Our target is a type II toxin-antitoxin system RelE/ParE family toxin from Rhodobacterales.

Here is its sequence: MPHLRLTRAARTDLREIYAYTYVEWGEQQADSYLDGLEQAMDRVAKGSATIRPLQSKHPNMLKLKQGRHLIVLRETGDDQILVVRVLHERMDIDAHLGGQ

And here is the starting antibody Fv, each chain numbered sequentially: VH: EVQLVESGGGLVQPGGSLRLSCAASGFTFSKYEFNWVRQAPGKGLEWVSYIYRRSSIIYYADSVKGRFTISRDNAKNSLYLQMNSLRAEDTAVYYCARLNPVYYGDEIYEVIYYWGQGTLVTVSS VL: DIVMTQSPLSLPVTPGEPASISCRSSQSLLDSNGKDYLDWYLQKPGQSPQLLIYLASQLDSGVPDRFSGSGSGTDFTLKISRVEAEDVGVYYCMQSDDDYTFGQGTRLEIK

Predicted starting complex, target first:
């Protein structure tokens, strides 16, 4: 059923977002914000998310915006989607997508 | 104190099924990711499966894909491994293991850190 | 699929002498942040595995400083400067880049 994978970098991104949000706005906000990102990923896995092309130097990248972050995705096969990174909307996406 | 206790191992015939459980305590179960890792008698460690905090993200080793199913029940603080179509080469001690955050400077990484005691599965005629 | 290859597979050592264990990955484990996704574990007789070193070179809390890890990319080394009796067991490297793969293990024994 699930066809979603996370890169190691994407897992790290999620942990760092939680830690930052915790420091800035406390545990409840950090829990809620991470839950929102995770629910967005659940929708991708179920095929119910609106995924759009990512305009970047890296071909075949897709995006899903959730809150202040972009969930950067790539299709890797007929049934698989890879979460490549979870980047703040203001980040230089091409700088963070090396070799994906 | 973090504790992981596996159960459900035993003797089963080839083609049979077993369900392993891992009962967790001493931490907020729903905030952590888990692995199953196995070790055949006298052999090395072999990663079996991974589950994220959300059950939508699950990985399997090629050797068990289509036969094993990892799951979690956050309300019961429990991790499961449903093993179907068992083969002799599945004979092993099965460990559940929790990922733990580690730091390098300001960056956060994860490692497999806490392990249970293991439960023995024997697949034999 | 990443293949992890350890050598030697058996390592008899005289107490007080140094030991060195090699681990090779079929693909680079180095990420864009300059970190290698390579961890080292020890399984002592009759026990579950325990973490020794993470990210190639970082000692876990409570691990004696006679242990060290080095290397990058595809070639990694665990060293013990002076082997003690309590160091007996099987040492595993493990890649954690995308999923997980253990090496075959290196059994360290006291001569």
């Amino acid at each position: 059923m699930p066809h979603l994978r996370l890169t190691r970098a994407a897992r790290t991104d999620l942990r760092e977002i939680y830690a930052y949000t915790y420091v800035e706005w406390g545990e409840q906000q950090a829990d809620s914000y991470l839950d929102g990102l995770e629910q967005a990923m659940d929708r991708v896995a179920k095929g119910s998310a609106t995924i759009r092309p990512l305009q970047s130097k890296h071909p075949n990248m897709l995006k899903l915006k959730q809150g202040r972050h972009l969930i950067v995705l790539r299709e890797t096969g007929d049934d698989q989607i890879l979460v490549v990174r979870v980047l703040h909307e203001r980040m230089d996406i091409d700088a963070h997508l090396g070799g994906q | 104190e973090v504790q992981l206790v596996e159960s459900g191992g035993g003797l089963v015939q080839p083609g049979g099924s077993l369900r392993l459980s891992c009962a967790a305590s001493g931490f907020t179960f729903s905030k952590y990711e888990f692995n199953w890792v196995r070790q055949a008698p006298g052999k090395g460690l072999e990663w079996v499966s991974y589950i994220y905090r959300r059950s939508s993200i699950i990985y399997y080793a090629d050797s068990v894909k289509g036969r094993f199913t990892i799951s979690r029940d956050n309300a019961k603080n429990s991790l499961y491994l449903q093993m179907n179509s068992l083969r002799a080469e599945d004979t092993a001690v099965y460990y559940c293991a929790r990922l733990n955050p580690v730091y390098y400077g300001d960056e956060i990484y994860e490692v497999i850190y806490y392990w249970g005691q293991g439960t023995l599965v024997t697949v034999s005629s | 699929d990443i293949v992890m290859t350890q050598s030697p597979l058996s390592l008899p050592v005289t107490p007080g002498e140094p030991a060195s264990i090699s681990c090779r990955s079929s693909q680079s484990l180095l990420d864009s942040n300059g970190k290698d996704y390579l961890d080292w574990y020890l399984q002592k007789p009759g026990q579950s595995p325990q973490l020794l070193i993470y990210l190639a070179s970082q000692l876990d809390s409570g691990v004696p400083d006679r242990f060290s890890g080095s290397g990058s990319g595809t070639d990694f080394t665990l060293k013990i400067s002076r082997v003690e009796a309590e160091d007996v067991g099987v040492y595993y490297c493990m890649q954690s880049d995308d999923d997980y793969t253990f090496g075959q293990g290196t059994r360290l024994e006291i001569k």

Every structure and every shift in binding you will hear about comes from computation, and none has been checked by measurement.

We begin with lysine in place of heavy Arg54, which forms salt bridges to the target's Asp35 and Asp42 and rests against Glu38. The swap is predicted to reduce affinity sharply, so the starting design remains our baseline. The variant has no reliable pose to inspect. Lysine keeps the charge, but it probably cannot span two carboxylates as arginine's broad guanidinium group can.

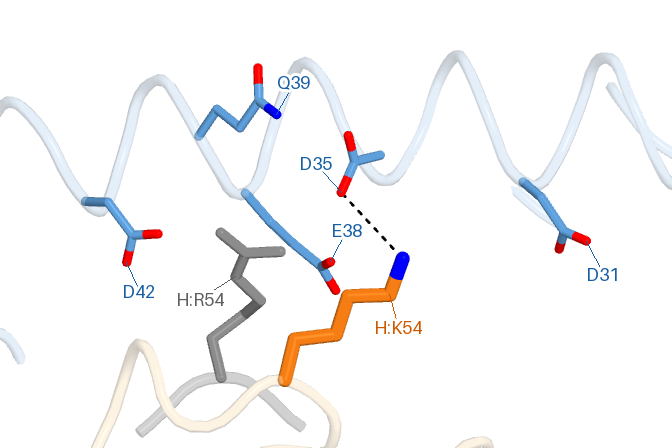
Lysine in place of heavy Arg54, with the old side chain gray, the new one orange, and target residues including Asp35, Glu38 and Asp42 blue. Each close-up shows one of several predicted models, with close polar atoms joined by dashes; the text counts only contacts that most of the models share.

Next comes threonine in place of heavy Ser56, which sits against the target's Asp42 and hydrogen-bonds to it. Against the baseline, this design likely loses on binding, and heavily. Its placement is uncertain. The hydroxyl is still there, so I suspect there is little room for the added methyl.

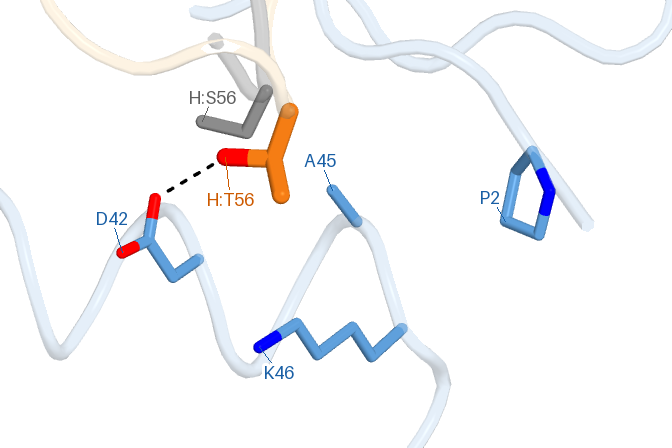
Threonine in place of heavy Ser56, near target Asp42 and Ala45.

Now take aspartate in place of heavy Glu110, which makes a salt bridge with the target's Arg15 and a backbone hydrogen bond to Arg8. When we introduce it, predicted binding is essentially unchanged, and we keep the baseline. The bond to Arg8 goes, but aspartate still lies against Arg15 and pairs with it. Charge seems to matter more here than reach.

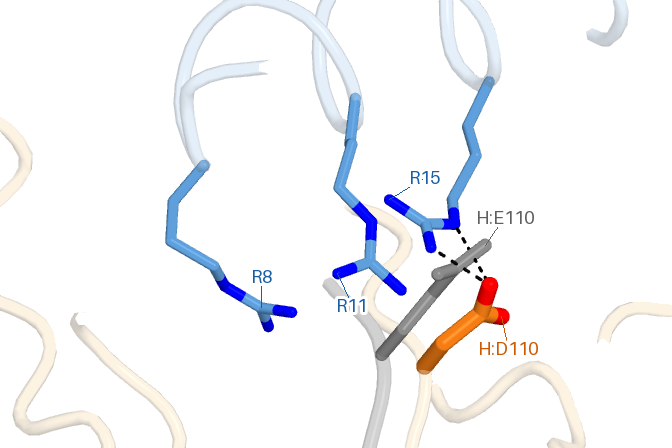
Aspartate in place of heavy Glu110, with target Arg8, Arg11 and Arg15.

The target's Arg15 also has an isoleucine leaning on it, and we try arginine in place of that residue, heavy Ile108. In the prediction, the target is engaged far worse than by the baseline. No dependable pose emerges, but setting one positive charge beside another is a plausible cause.

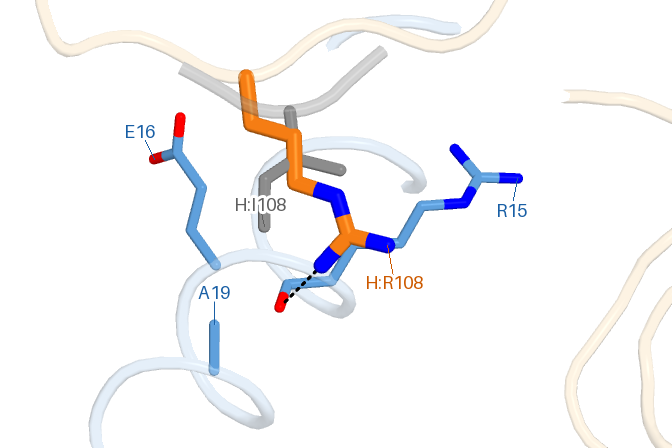
Arginine in place of heavy Ile108, beside target Arg15, Glu16 and Ala19.

What about phenylalanine in place of heavy Ile57? The isoleucine nestles against the target's Leu4, Leu6 and Met41. This swap is expected to lower affinity greatly, and it leaves the binding geometry unresolved. Both side chains are hydrophobic, so the trouble is probably shape: a rigid ring may not fit where a compact, branched chain does.

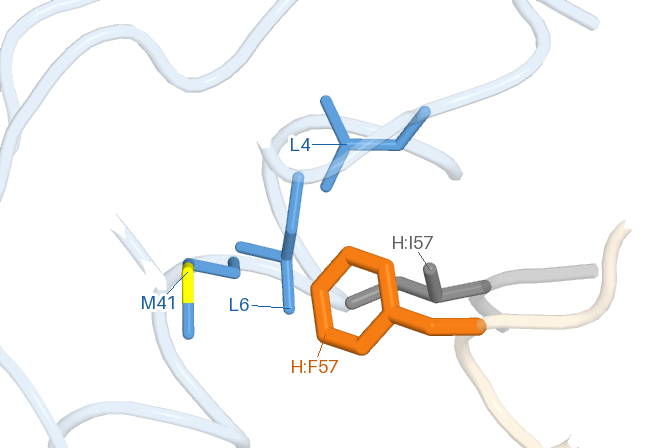
Phenylalanine in place of heavy Ile57, facing target Leu4, Leu6 and Met41.

Two residues along, we put proline in place of heavy Tyr59, which lies against the target's Arg5 and hydrogen-bonds to the backbone of Leu6. This design likely loses to the baseline on binding by a wide margin. We have no trustworthy pose. Proline lacks both the aromatic ring and the hydroxyl, and it may also distort the antibody's own backbone.

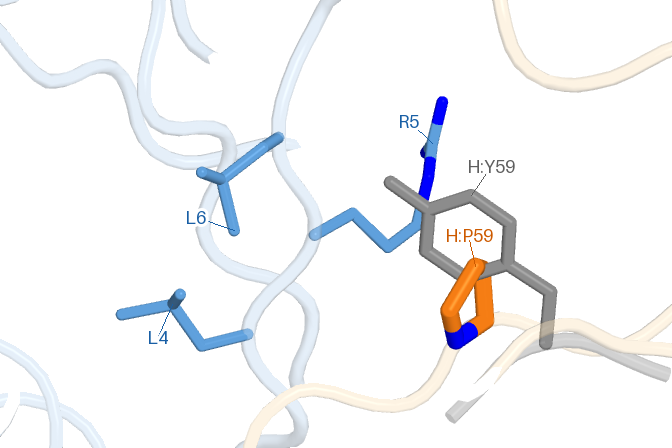
Proline in place of heavy Tyr59, alongside target Leu4, Arg5 and Leu6.

Over in the third heavy loop, we have alanine in place of heavy Tyr109, which only grazes the target's Arg8 and Thr12. With this swap introduced, computed binding stays about the same, and the baseline stands. Alanine brushes the same two residues, so the ring apparently contributes little.

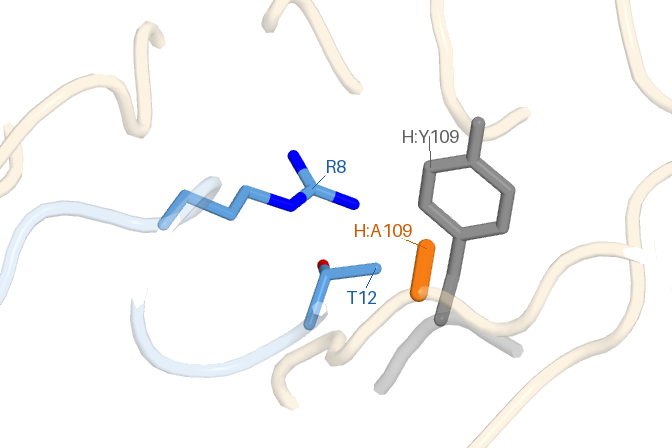
Alanine in place of heavy Tyr109, near target Arg8 and Thr12.

We return to the acid that pairs with the target's Arg15, putting tyrosine in place of heavy Glu110. The target is predicted to be engaged much less well than by the baseline. The complex cannot be placed with confidence. Since aspartate is tolerated, the likely problem is the missing negative charge, perhaps compounded by bulk.

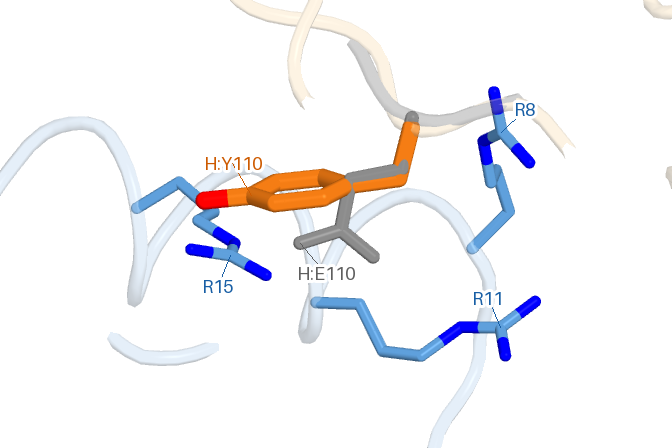
Tyrosine in place of heavy Glu110, overlaid on the earlier design's pose, with target Arg8, Arg11 and Arg15.

At that same salt bridge, consider lysine in place of heavy Glu110. The swap cuts predicted affinity steeply, again without a reliable pose. Lysine would bring a positive charge up to the target's arginines. Together, the three variants suggest that this position needs an acid.

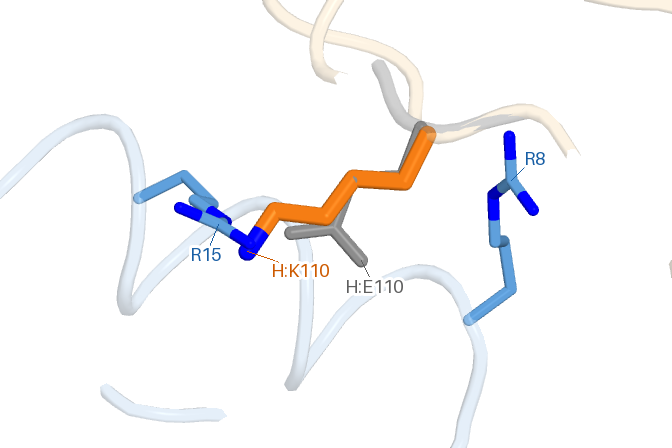
Lysine in place of heavy Glu110, overlaid on the earlier design's pose, with target Arg8 and Arg15.

Now for valine in place of heavy Arg53, which rests on the target's Leu34 and forms a salt bridge with Glu38. Against the baseline, valine likely loses badly on binding. Its contacts are uncertain, but a short, neutral side chain cannot pair with Glu38 and may fall short of Leu34.

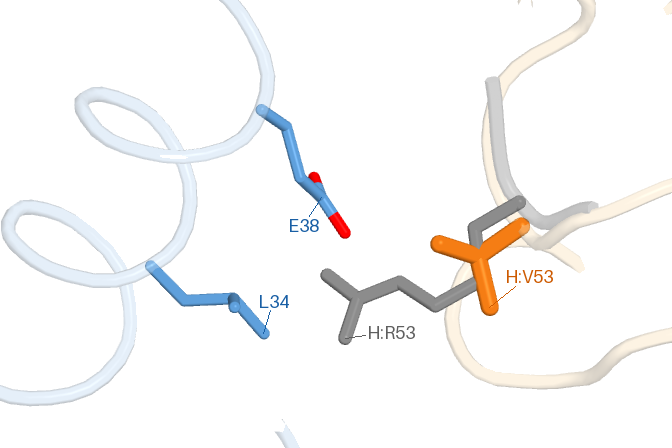
Valine in place of heavy Arg53, overlaid on the earlier design's pose, with target Leu34 and Glu38.

Next door is phenylalanine in place of heavy Tyr52, which presses against the target's Leu6 and Glu38 and hydrogen-bonds to the latter. When we make this swap, modelled binding is greatly weakened, and no convincing pose remains. Only the hydroxyl has been removed, which points to its bond with Glu38 as important.

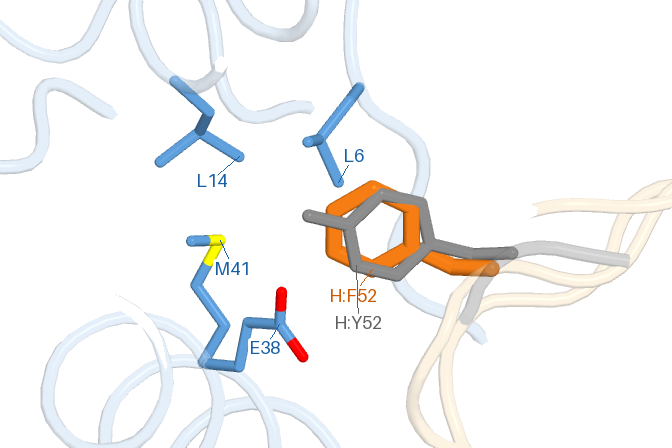
Phenylalanine in place of heavy Tyr52, among target Leu6, Leu14, Glu38 and Met41.

We revisit the hydrogen bond to the target's Asp42, with glutamate in place of heavy Ser56. The target is predicted to be engaged worse than by the baseline, though the drop is smaller than with threonine. The pose is again unreliable. Both replacements outgrow serine, and this one sets an acid beside an acid, but we have no contacts to explain why threonine fares worse.

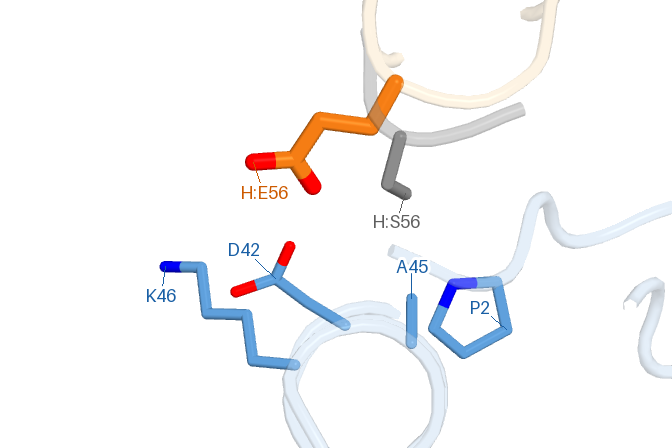
Glutamate in place of heavy Ser56, near target Asp42, Ala45 and Lys46.

Then comes methionine in place of heavy Arg53, the partner of the target's Leu34 and Glu38. This swap is computed to reduce affinity severely, with no settled pose. Methionine offers length that valine lacks, yet neither carries a charge, so I infer that both miss the salt bridge to Glu38.

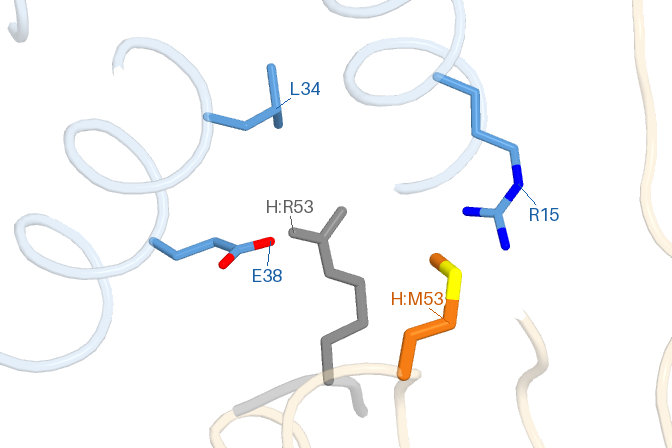
Methionine in place of heavy Arg53, overlaid near target Arg15, Leu34 and Glu38.

Now we try arginine in place of heavy Glu107, which makes only glancing contact with the target's Glu16. Against the baseline, it likely wins on binding by a wide margin, and this design becomes our new baseline. The arginine settles against Glu16 and forms a salt bridge, while heavy Ile108 gains backbone hydrogen bonds to the target's Thr12 and Glu16. Turning a probable repulsion into an attraction seems to seat the loop more closely on this helix.

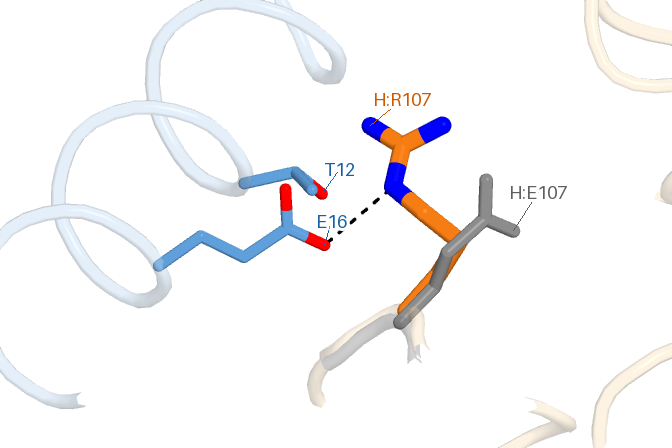
Arginine in place of heavy Glu107, with target Thr12 and Glu16.

Keeping that arginine, we put asparagine in place of light Asp97, which just skims the target's Arg8. With this swap introduced, predicted binding is improved, and we carry it forward too. Asparagine touches Arg8 just as faintly, and heavy Arg54 loses a salt bridge that it makes to the target's Glu38 in the previous baseline. The contacts do not explain this gain.

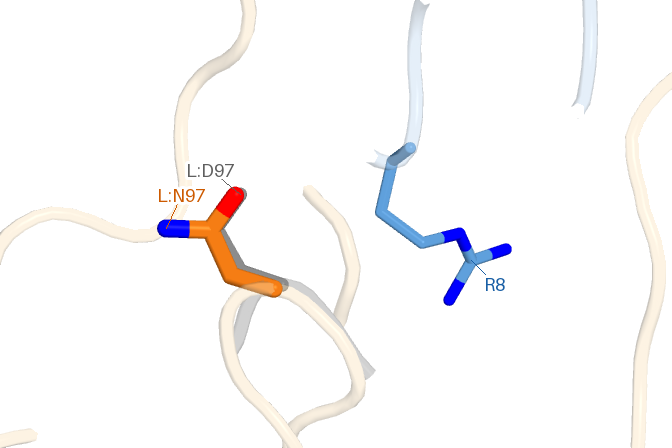
Asparagine in place of light Asp97, near target Arg8.

So our best design combines arginine in place of heavy Glu107 with asparagine in place of light Asp97. It is predicted to bind far better than the start, and its modelled interface is a confident one.

Here is its sequence: VH: EVQLVESGGGLVQPGGSLRLSCAASGFTFSKYEFNWVRQAPGKGLEWVSYIYRRSSIIYYADSVKGRFTISRDNAKNSLYLQMNSLRAEDTAVYYCARLNPVYYGDRIYEVIYYWGQGTLVTVSS VL: DIVMTQSPLSLPVTPGEPASISCRSSQSLLDSNGKDYLDWYLQKPGQSPQLLIYLASQLDSGVPDRFSGSGSGTDFTLKISRVEAEDVGVYYCMQSNDDYTFGQGTRLEIK

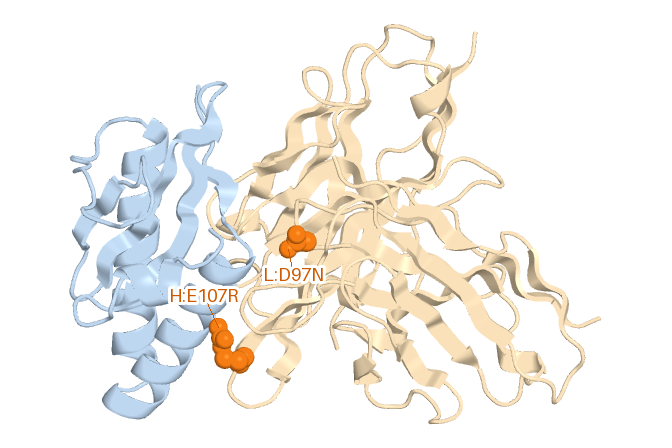
The final complex, with the target pale blue, the antibody pale orange, and heavy Arg107 and light Asn97 as orange spheres.

What, then, does this target want? The predictions favor matching its charges residue by residue. Facing the target's Asp35, Glu38 and Asp42, they favor arginines at heavy 53 and 54, a tyrosine with its hydroxyl at heavy 52, and a small serine at heavy 56. Against its Leu4, Arg5 and Leu6, they favor a compact isoleucine at heavy 57 and tyrosine at heavy 59.

Along the helix bearing the target's Arg15 and Glu16, they favor an acid of either length at heavy 110, isoleucine over arginine at heavy 108, and arginine at heavy 107, the source of the largest predicted gain. Heavy 109 can do without its ring, and light 97 prefers asparagine for reasons we cannot see. Other modelled salt bridges, such as heavy Lys31 to the target's Glu27 and Asp31, remain untested.

The things to avoid are like charges facing each other, added bulk at heavy 56 or 57, and proline at heavy 59. And be wary of seemingly conservative swaps across heavy 52 to 57, where losing one hydroxyl or adding one methyl is predicted to cost a great deal.